# Editing a minibinder against a Chitinophagaceae response regulatory domain

We begin with an aspartate, a negative charge that sits on a helix right beside a stretch of hydrophobic surface. It belongs to our target, a response regulatory domain-containing protein from Chitinophagaceae. Every structure and binding effect we discuss is a prediction, and nothing has been measured.

Here is the target: MHAMKKRVLIFDDDADILHVCTIVLETSGFEVATQNNCHDIVKKVADCRPDVILLDNKIPPTGGIVASQELKASIDYRGLPIVFFSANQDIARLAGEAGADFYIEKPFDLDHLVMMLRRACAGY

And here is the 85-residue starting binder: MEREVQALAEVEMARFRRQLERYDLSPELRAAVELAYREIVERYFREAFEAVARGEDLAEALERARERAEGLMERLRDLMRSHLQ

Computed backbone of the complex, before any changes:
């Protein structure tokens, strides 16, 4: 039944925010998995097999920049789309440092988040 | 207990819906956010009643649950862009 849904893997250490995002994105047609830390991120991604990653900049223990760089260093996952989000005003520079494919500054429009994730999954 | 949890959560939902009026959300997304908030806040009140069963004062437990609900609303506001007309 769900073979056509794209899977988002969300990294954020706020469990209640993860719950809100899960319901919002599932309502928008995604399959959602969540992690509250980025420890062993390559293994977590391998186990989840997501189509796109939504990555908070402040995710423990290392933060989103290091986590993104670790994935981009992996030959298996350097092509996996990463949407980076942060409250930092210099997010474009931080996203570039992370090697992230997309970025969203907090606060954000929920419709924009859904659109960005769909775009990331389109694989262009 | 579930009836009481639902009634307390409904008070918080009325407050949350007024805050959501500031956002230009599609009806589908608005419903999703409201559902998520209700589920979380019901859990806060359920946990409060469990704490009372373990000996905590009822008024204190319920006040803490209400504070958690306010805190969640604030974090969601910090997360989402308001649409001011």
């Amino acid at each position: 039944m769900h073979a056509m849904k794209k899977r988002v893997l969300i990294f954020d250490d706020d469990a209640d925010i993860l719950h809100v995002c899960t319901i919002v994105l599932e309502t928008s047609g995604f399959e959602v998995a969540t992690q509250n830390n980025c420890h062993d991120i390559v293994k977590k991604v391998a186990d989840c097999r997501p189509d796109v990653i939504l990555l908070d900049n402040k995710i423990p223990p290392t933060g989103g920049i290091v986590a993104s760089q670790e994935l981009k260093a992996s030959i298996d996952y350097r092509g996996l789309p990463i949407v980076f989000f942060s409250a930092n005003q210099d997010i474009a520079r931080l996203a570039g440092e992370a090697g992230a494919d997309f970025y969203i500054e907090k606060p954000f429009d929920l419709d924009h988040l859904v659109m960005m994730l769909r775009r990331a999954c389109a694989g262009y | 207990m579930e009836r009481e949890v639902q009634a307390l959560a409904e008070v918080e939902m009325a407050r949350f819906r007024r805050q959501l009026e500031r956002y230009d959300l599609s009806p589908e997304l608005r419903a999703a956010v409201e559902l998520a908030y209700r589920e979380i806040v019901e859990r806060y009140f359920r946990e409060a009643f469990e704490a009372v069963a373990r000996g905590e004062d009822l008024a204190e437990a319920l006040e803490r649950a209400r504070e958690r609900a306010e805190g969640l609303m604030e974090r969601l506001r910090d997360l989402m862009r308001s649409h001011l007309q």

That aspartate is the target's D16. Its helix continues through I17, H19, V20, I23, V24 and T27, and nearby a loop carries P107, F108 and D109 toward L110 and D111. The binder meets this surface mainly with its second and third helices. We compare each candidate with the parent, the best design so far.

## R43Q + R81N

The R43Q + R81N variant's engagement with the target likely fades sharply. In the parent, R43 on binder helix 2 forms a salt bridge with target D16, while R81 on helix 3 lies against target P107 and F108 and hydrogen-bonds to their backbone. Neither shorter, neutral replacement keeps a lasting contact, and we cannot divide the blame between them. The parent stays.

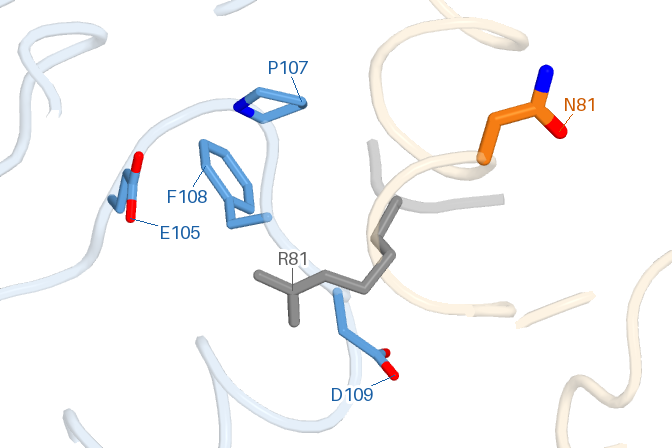
R81N near target E105, P107, F108 and D109, with the old side chain gray, the new one orange and target residues blue. These views use one predicted model apiece and draw its polar contacts as dashes; a bond that most other predictions lack is treated as absent in the text.

## M80R

Assuming the binder acquires M80R, the complex is predicted to be much less stable. The methionine on helix 3 rests against target L110, and with arginine there, no reliable binding arrangement emerges. A charge is plausibly unwelcome against that leucine. We drop the edit.

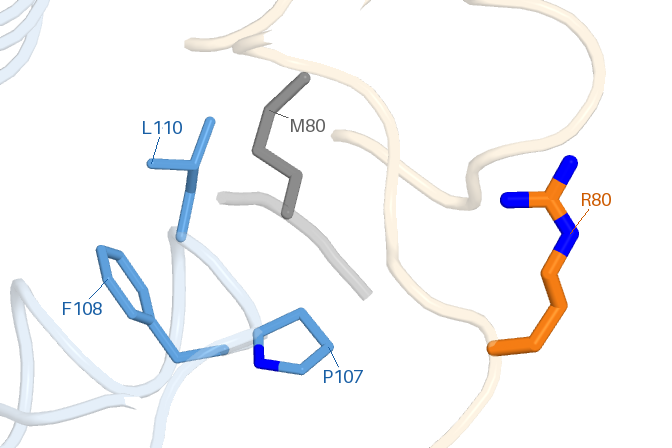
M80R, overlaid on the earlier design's pose, with target P107, F108 and L110.

## A32V

Predicted outcome of A32V: it strongly destabilizes the complex. This alanine on helix 2 nestles among target I23, V24 and T27, whereas the valine variant cannot be placed with any certainty. Valine branches right next to the backbone, which may be awkward in so close a fit. Alanine stays.

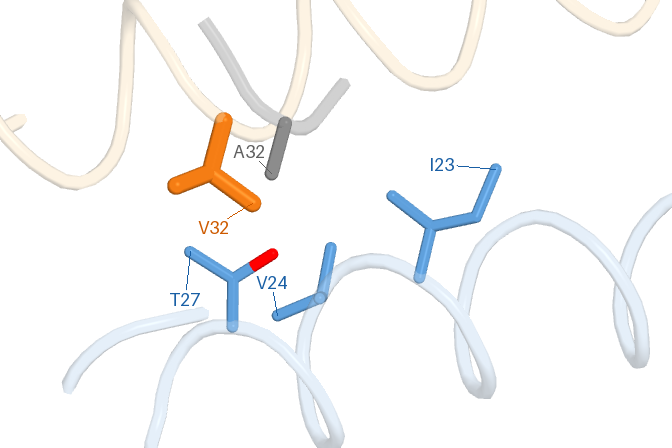
A32V beside target I23, V24 and T27.

## L79P

The expected affinity with L79P is compromised. L79 on helix 3 contacts target I17, K106 and F108, and pairs backbone to backbone with F108. Proline touches only target D109, and binder A32 slips off target I23 and V24. Proline has no backbone NH to donate and little reach, which probably explains the loss. We keep leucine.

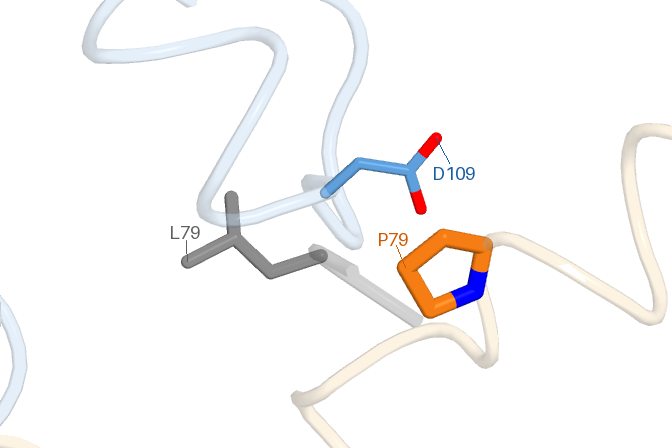
L79P and target D109, with the old binder overlaid on the new pose.

## Y44H

With Y44H, engagement with the target likely weakens. The tyrosine on helix 2 both hydrogen-bonds to target D16 and leans against it. The smaller histidine keeps only the hydrogen bond, suggesting that the ring's close fit matters too. The parent is unchanged.

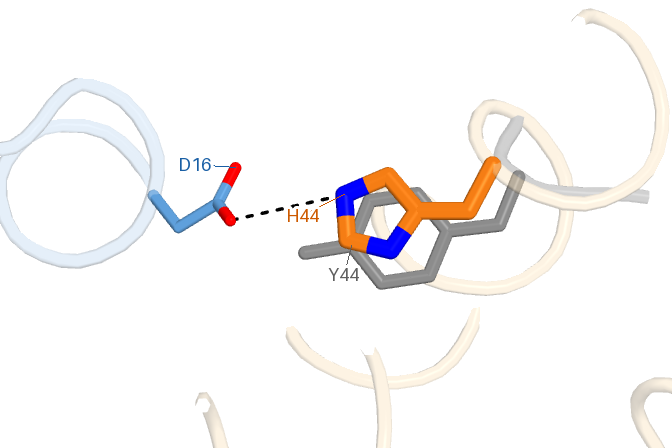
Y44H beside target D16.

## D24N + R77K

If the binder acquires D24N + R77K, we expect a more stable complex. D24, in a binder loop, only grazes target D111; N24 holds no lasting contact, nor does either residue at position 77 on helix 3. Elsewhere, binder L29, L35 and L79 pick up target V24, I23 and L110 respectively, while some other contacts lapse. Removing a negative charge near D111 may help, but neither edit is tested alone. Both enter the new parent.

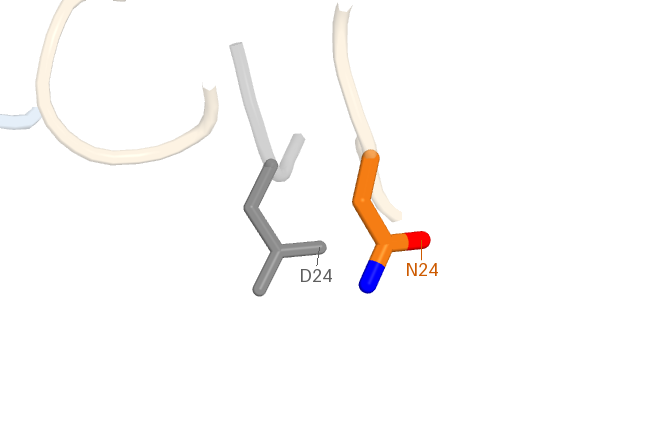
D24N, with no target residue near enough to draw.

## A31G

The computed outcome of A31G is a stabilized complex. Neither alanine nor glycine at this helix 2 position holds on to the target, and glycine usually makes a helix less stable, so the contacts leave the gain unexplained. We carry A31G forward.

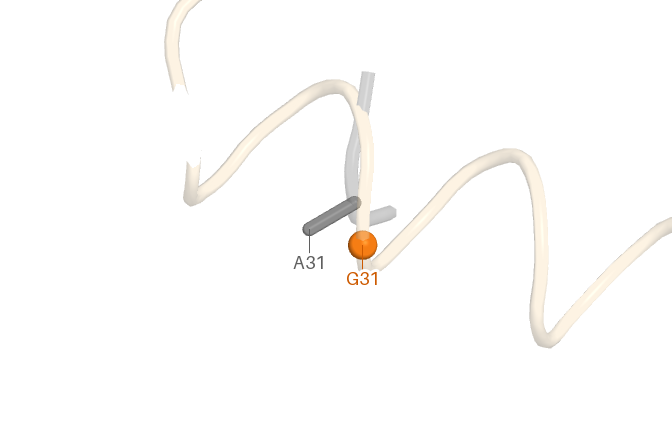
A31G, with no target residue within drawing range.

## L72Q + L79F

Predicted affinity for L72Q + L79F is severely compromised. On the parent's helix 3, L72 just brushes target D16, and L79 now lies against target F108 and L110, its backbone bonded to L110. The variant finds no dependable placement. The polar glutamine, the rigid ring or both could be responsible, and we keep neither.

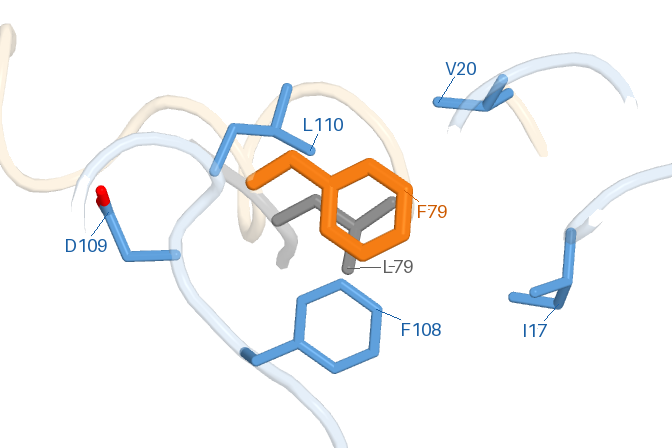
L79F among target I17, V20, F108, D109 and L110.

## L29F

The L29F variant's hold on the target likely fades a great deal. Leucine on helix 2 spans target V24 and L110. Phenylalanine keeps both and adds target D111, while binder A32 loses target I23. Perhaps the ring disturbs the neighboring fit, though these small shifts hardly explain so large a drop. Leucine stays.

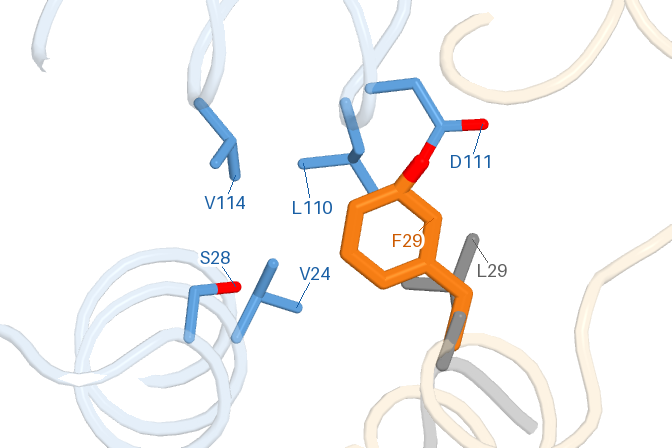
L29F with target V24, S28, L110, D111 and V114.

## L79R + R81H

With L79R + R81H in the binder, the modelled complex is far less stable. R79 trades target L110 for I17, moves its backbone bond to F108, and brings a positive charge close to target K106. H81 retains arginine's contacts with target P107 and adds F108 and D109, but binder S82 loses its hydrogen bond to D109. Charge repulsion is a reasonable suspect, although the pairing prevents a verdict. We discard both edits.

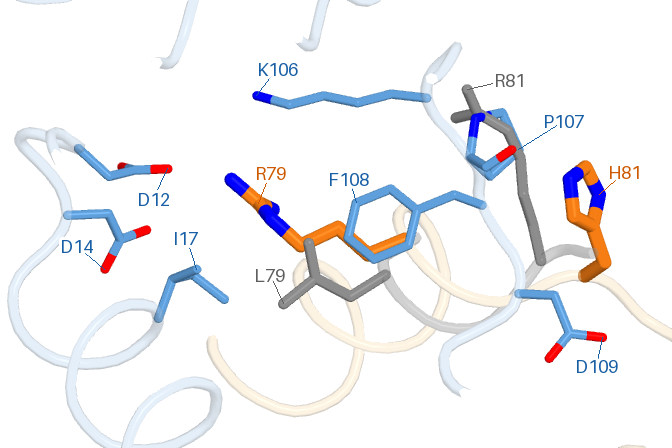
L79R + R81H with target D12, D14, I17, K106, P107, F108 and D109, the old binder overlaid on the new pose.

## L79W

Predicted outcome of L79W: it leaves the complex about as stable as before. Tryptophan keeps target F108 and L110, reaches I17, C21 and K106, and shifts the backbone bond to F108. Meanwhile binder L29, L35 and S82 let go of target V24, I23 and D109. There is evidently room for a large ring, but gains and losses seem to cancel. The parent stays.

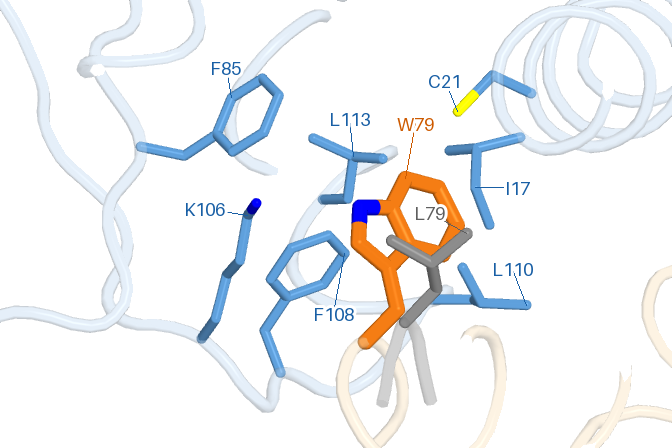
L79W with target I17, C21, F85, K106, F108, L110 and L113, the old binder overlaid on the new pose.

## R43V

Affinity with R43V is expected to fall steeply. Short, uncharged valine cannot replace arginine's salt bridge to target D16 and makes no persistent contact. This time position 43 changes alone, so we have good reason to infer that the charge pair matters. We keep arginine.

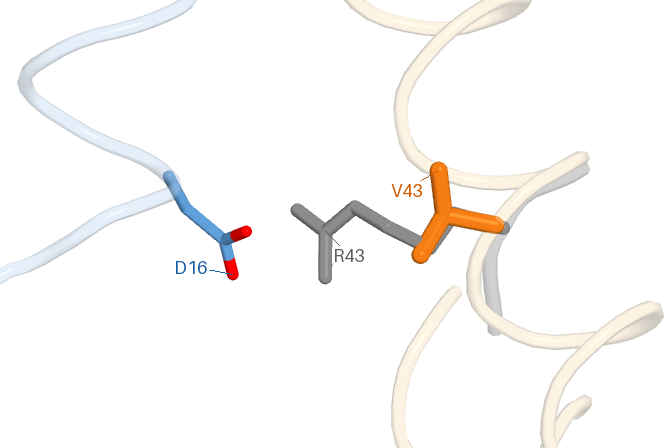
R43V facing target D16.

## A32P

The A32P variant's engagement likely remains steady. Of alanine's target partners, I23, V24 and T27, proline retains only T27. Hydrogen bonding to target D111 passes from binder H83 to binder S26, among other shifts. Proline's ring folds back onto the backbone, so it may fit where valine's branches do not, with the new contacts offsetting the losses. We do not adopt it.

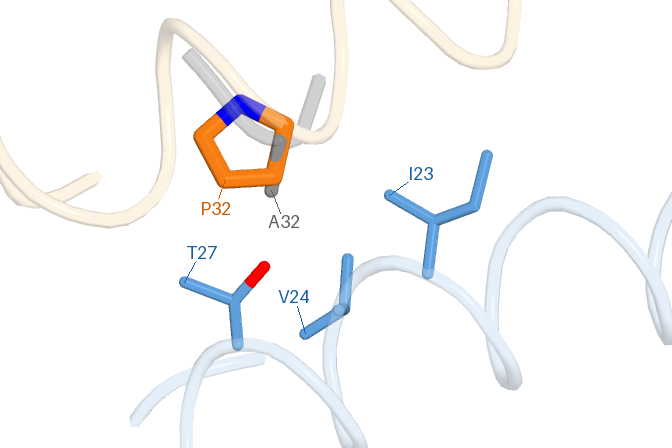
A32P beside target I23, V24 and T27.

## L79M

Assuming the binder acquires L79M, the complex should be more stable, by prediction. Like leucine, methionine lies against target F108 and L110 and keeps the backbone bond to L110; elsewhere, binder A32 loses target I23. Its flexible, unbranched chain may settle more comfortably, though no new contact accounts for the gain. This candidate becomes the parent.

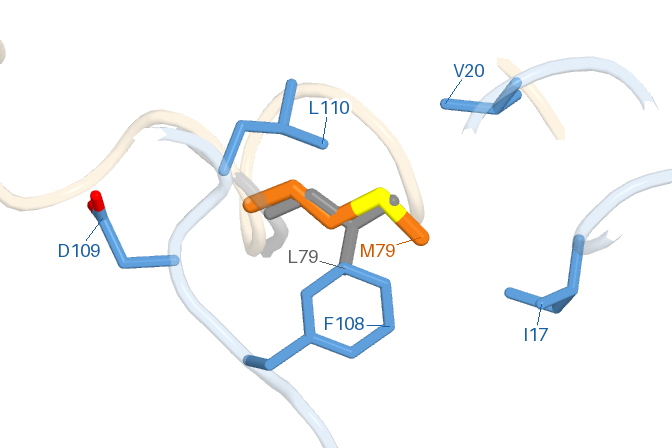
L79M among target I17, V20, F108, D109 and L110.

## L76W

The modelled outcome of L76W is a greatly destabilized complex. Leucine on helix 3 covers target V20, and tryptophan extends to L110 as well. Binder M79 then loses its backbone bond to L110, and binder R75 leaves target I17 while gaining a salt bridge to D16. The bulk probably pushes helix 3 out of position. We keep leucine.

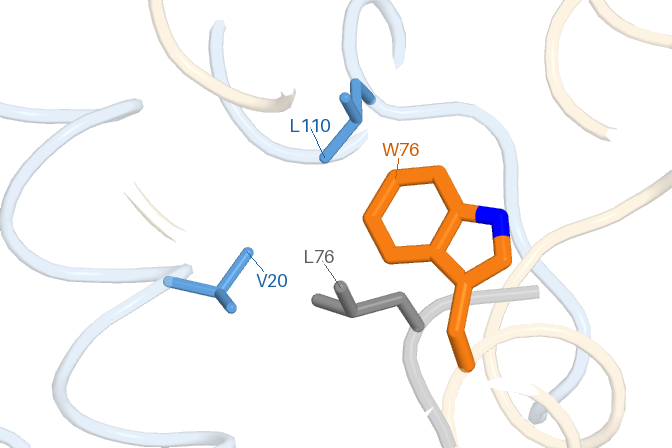
L76W with target V20 and L110, the old binder overlaid on the new pose.

## R43M + M79Y

Computed affinity for R43M + M79Y is heavily compromised. M43 merely skims target D16, where arginine forms a salt bridge. Y79 adds target I17 and P107 to methionine's F108 and L110, but gives up the backbone bond. Given R43V, the lost salt bridge could be enough, so we cannot judge tyrosine separately. Neither edit is kept.

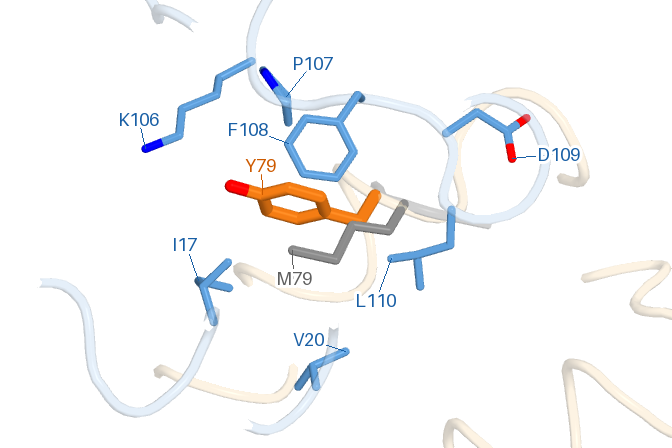
M79Y with target I17, V20, K106, P107, F108, D109 and L110.

## D78E

With D78E, engagement with the target likely holds about level. Aspartate and glutamate on helix 3 both make only glancing contact with target P107 and F108. The charge is the same, and the added length apparently finds nothing to grip. The parent stays.

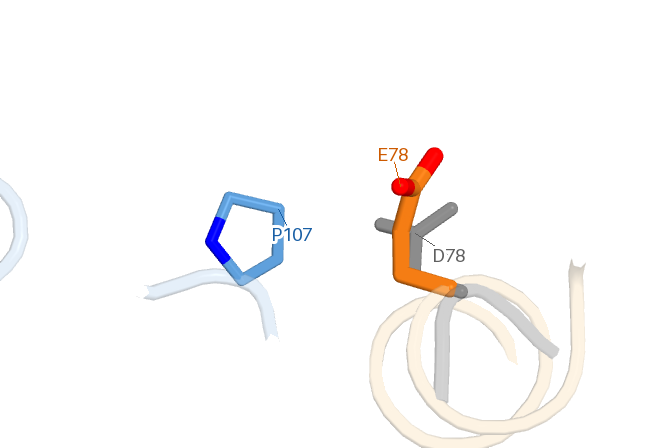
D78E near target P107.

## E39F + D78M

Should the binder acquire E39F + D78M, we predict a much less stable complex. E39 on helix 2 hydrogen-bonds to target H19, whereas phenylalanine can only lie against it. M78 turns aspartate's light touch on target P107 into closer contact. The missing hydrogen bond is a plausible cause, but neither edit is isolated. We drop both.

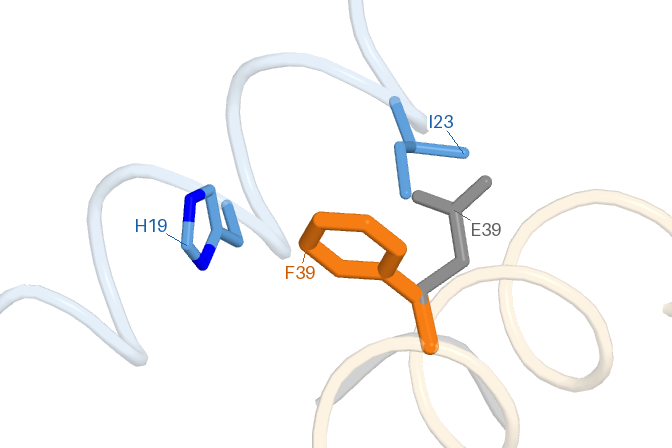
E39F beside target H19 and I23.

## What this target asks of a binder

The best design carries D24N + A31G + R77K + L79M. Its modelled interface is confident, and it is predicted to bind far better than the start.

Here is its sequence: MEREVQALAEVEMARFRRQLERYNLSPELRGAVELAYREIVERYFREAFEAVARGEDLAEALERARERAEGLMERLKDMMRSHLQ

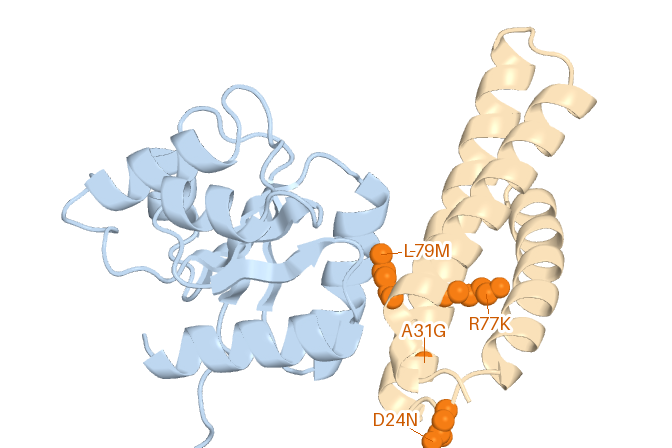
The whole final complex, with the target pale blue, the binder pale orange and side chains that differ from the start as orange spheres.

At the target's acidic end, the predictions favor binder R43 for its salt bridge to D16, with Y44 both bonding to and covering that same residue. Binder R75 pairs with target D14 and E39 with target H19, though neither is tested alone.

Across the hydrophobic middle, they favor modest nonpolar side chains: binder L29 against target V24 and L110, A32 against V24 and T27, and L76 against V20. Binder L35, A36 and I40, never edited, complete the contact along the target helix.

At target F108 and L110, they favor flexible methionine at binder position 79, with its backbone hydrogen bond intact. Binder R81, S82 and H83 add hydrogen bonds to target P107, D109 and D111. Away from direct contact, they favor G31 and the N24 and K77 pair, for reasons that remain uncertain.

The predictions argue against removing the binder's charge at 43, against large rings at 29 and 76, and against valine at 32, histidine at 44, proline at 79 and arginine at 80. On this surface, they favor a close fit that preserves the polar contacts over a side chain that simply touches more of the target.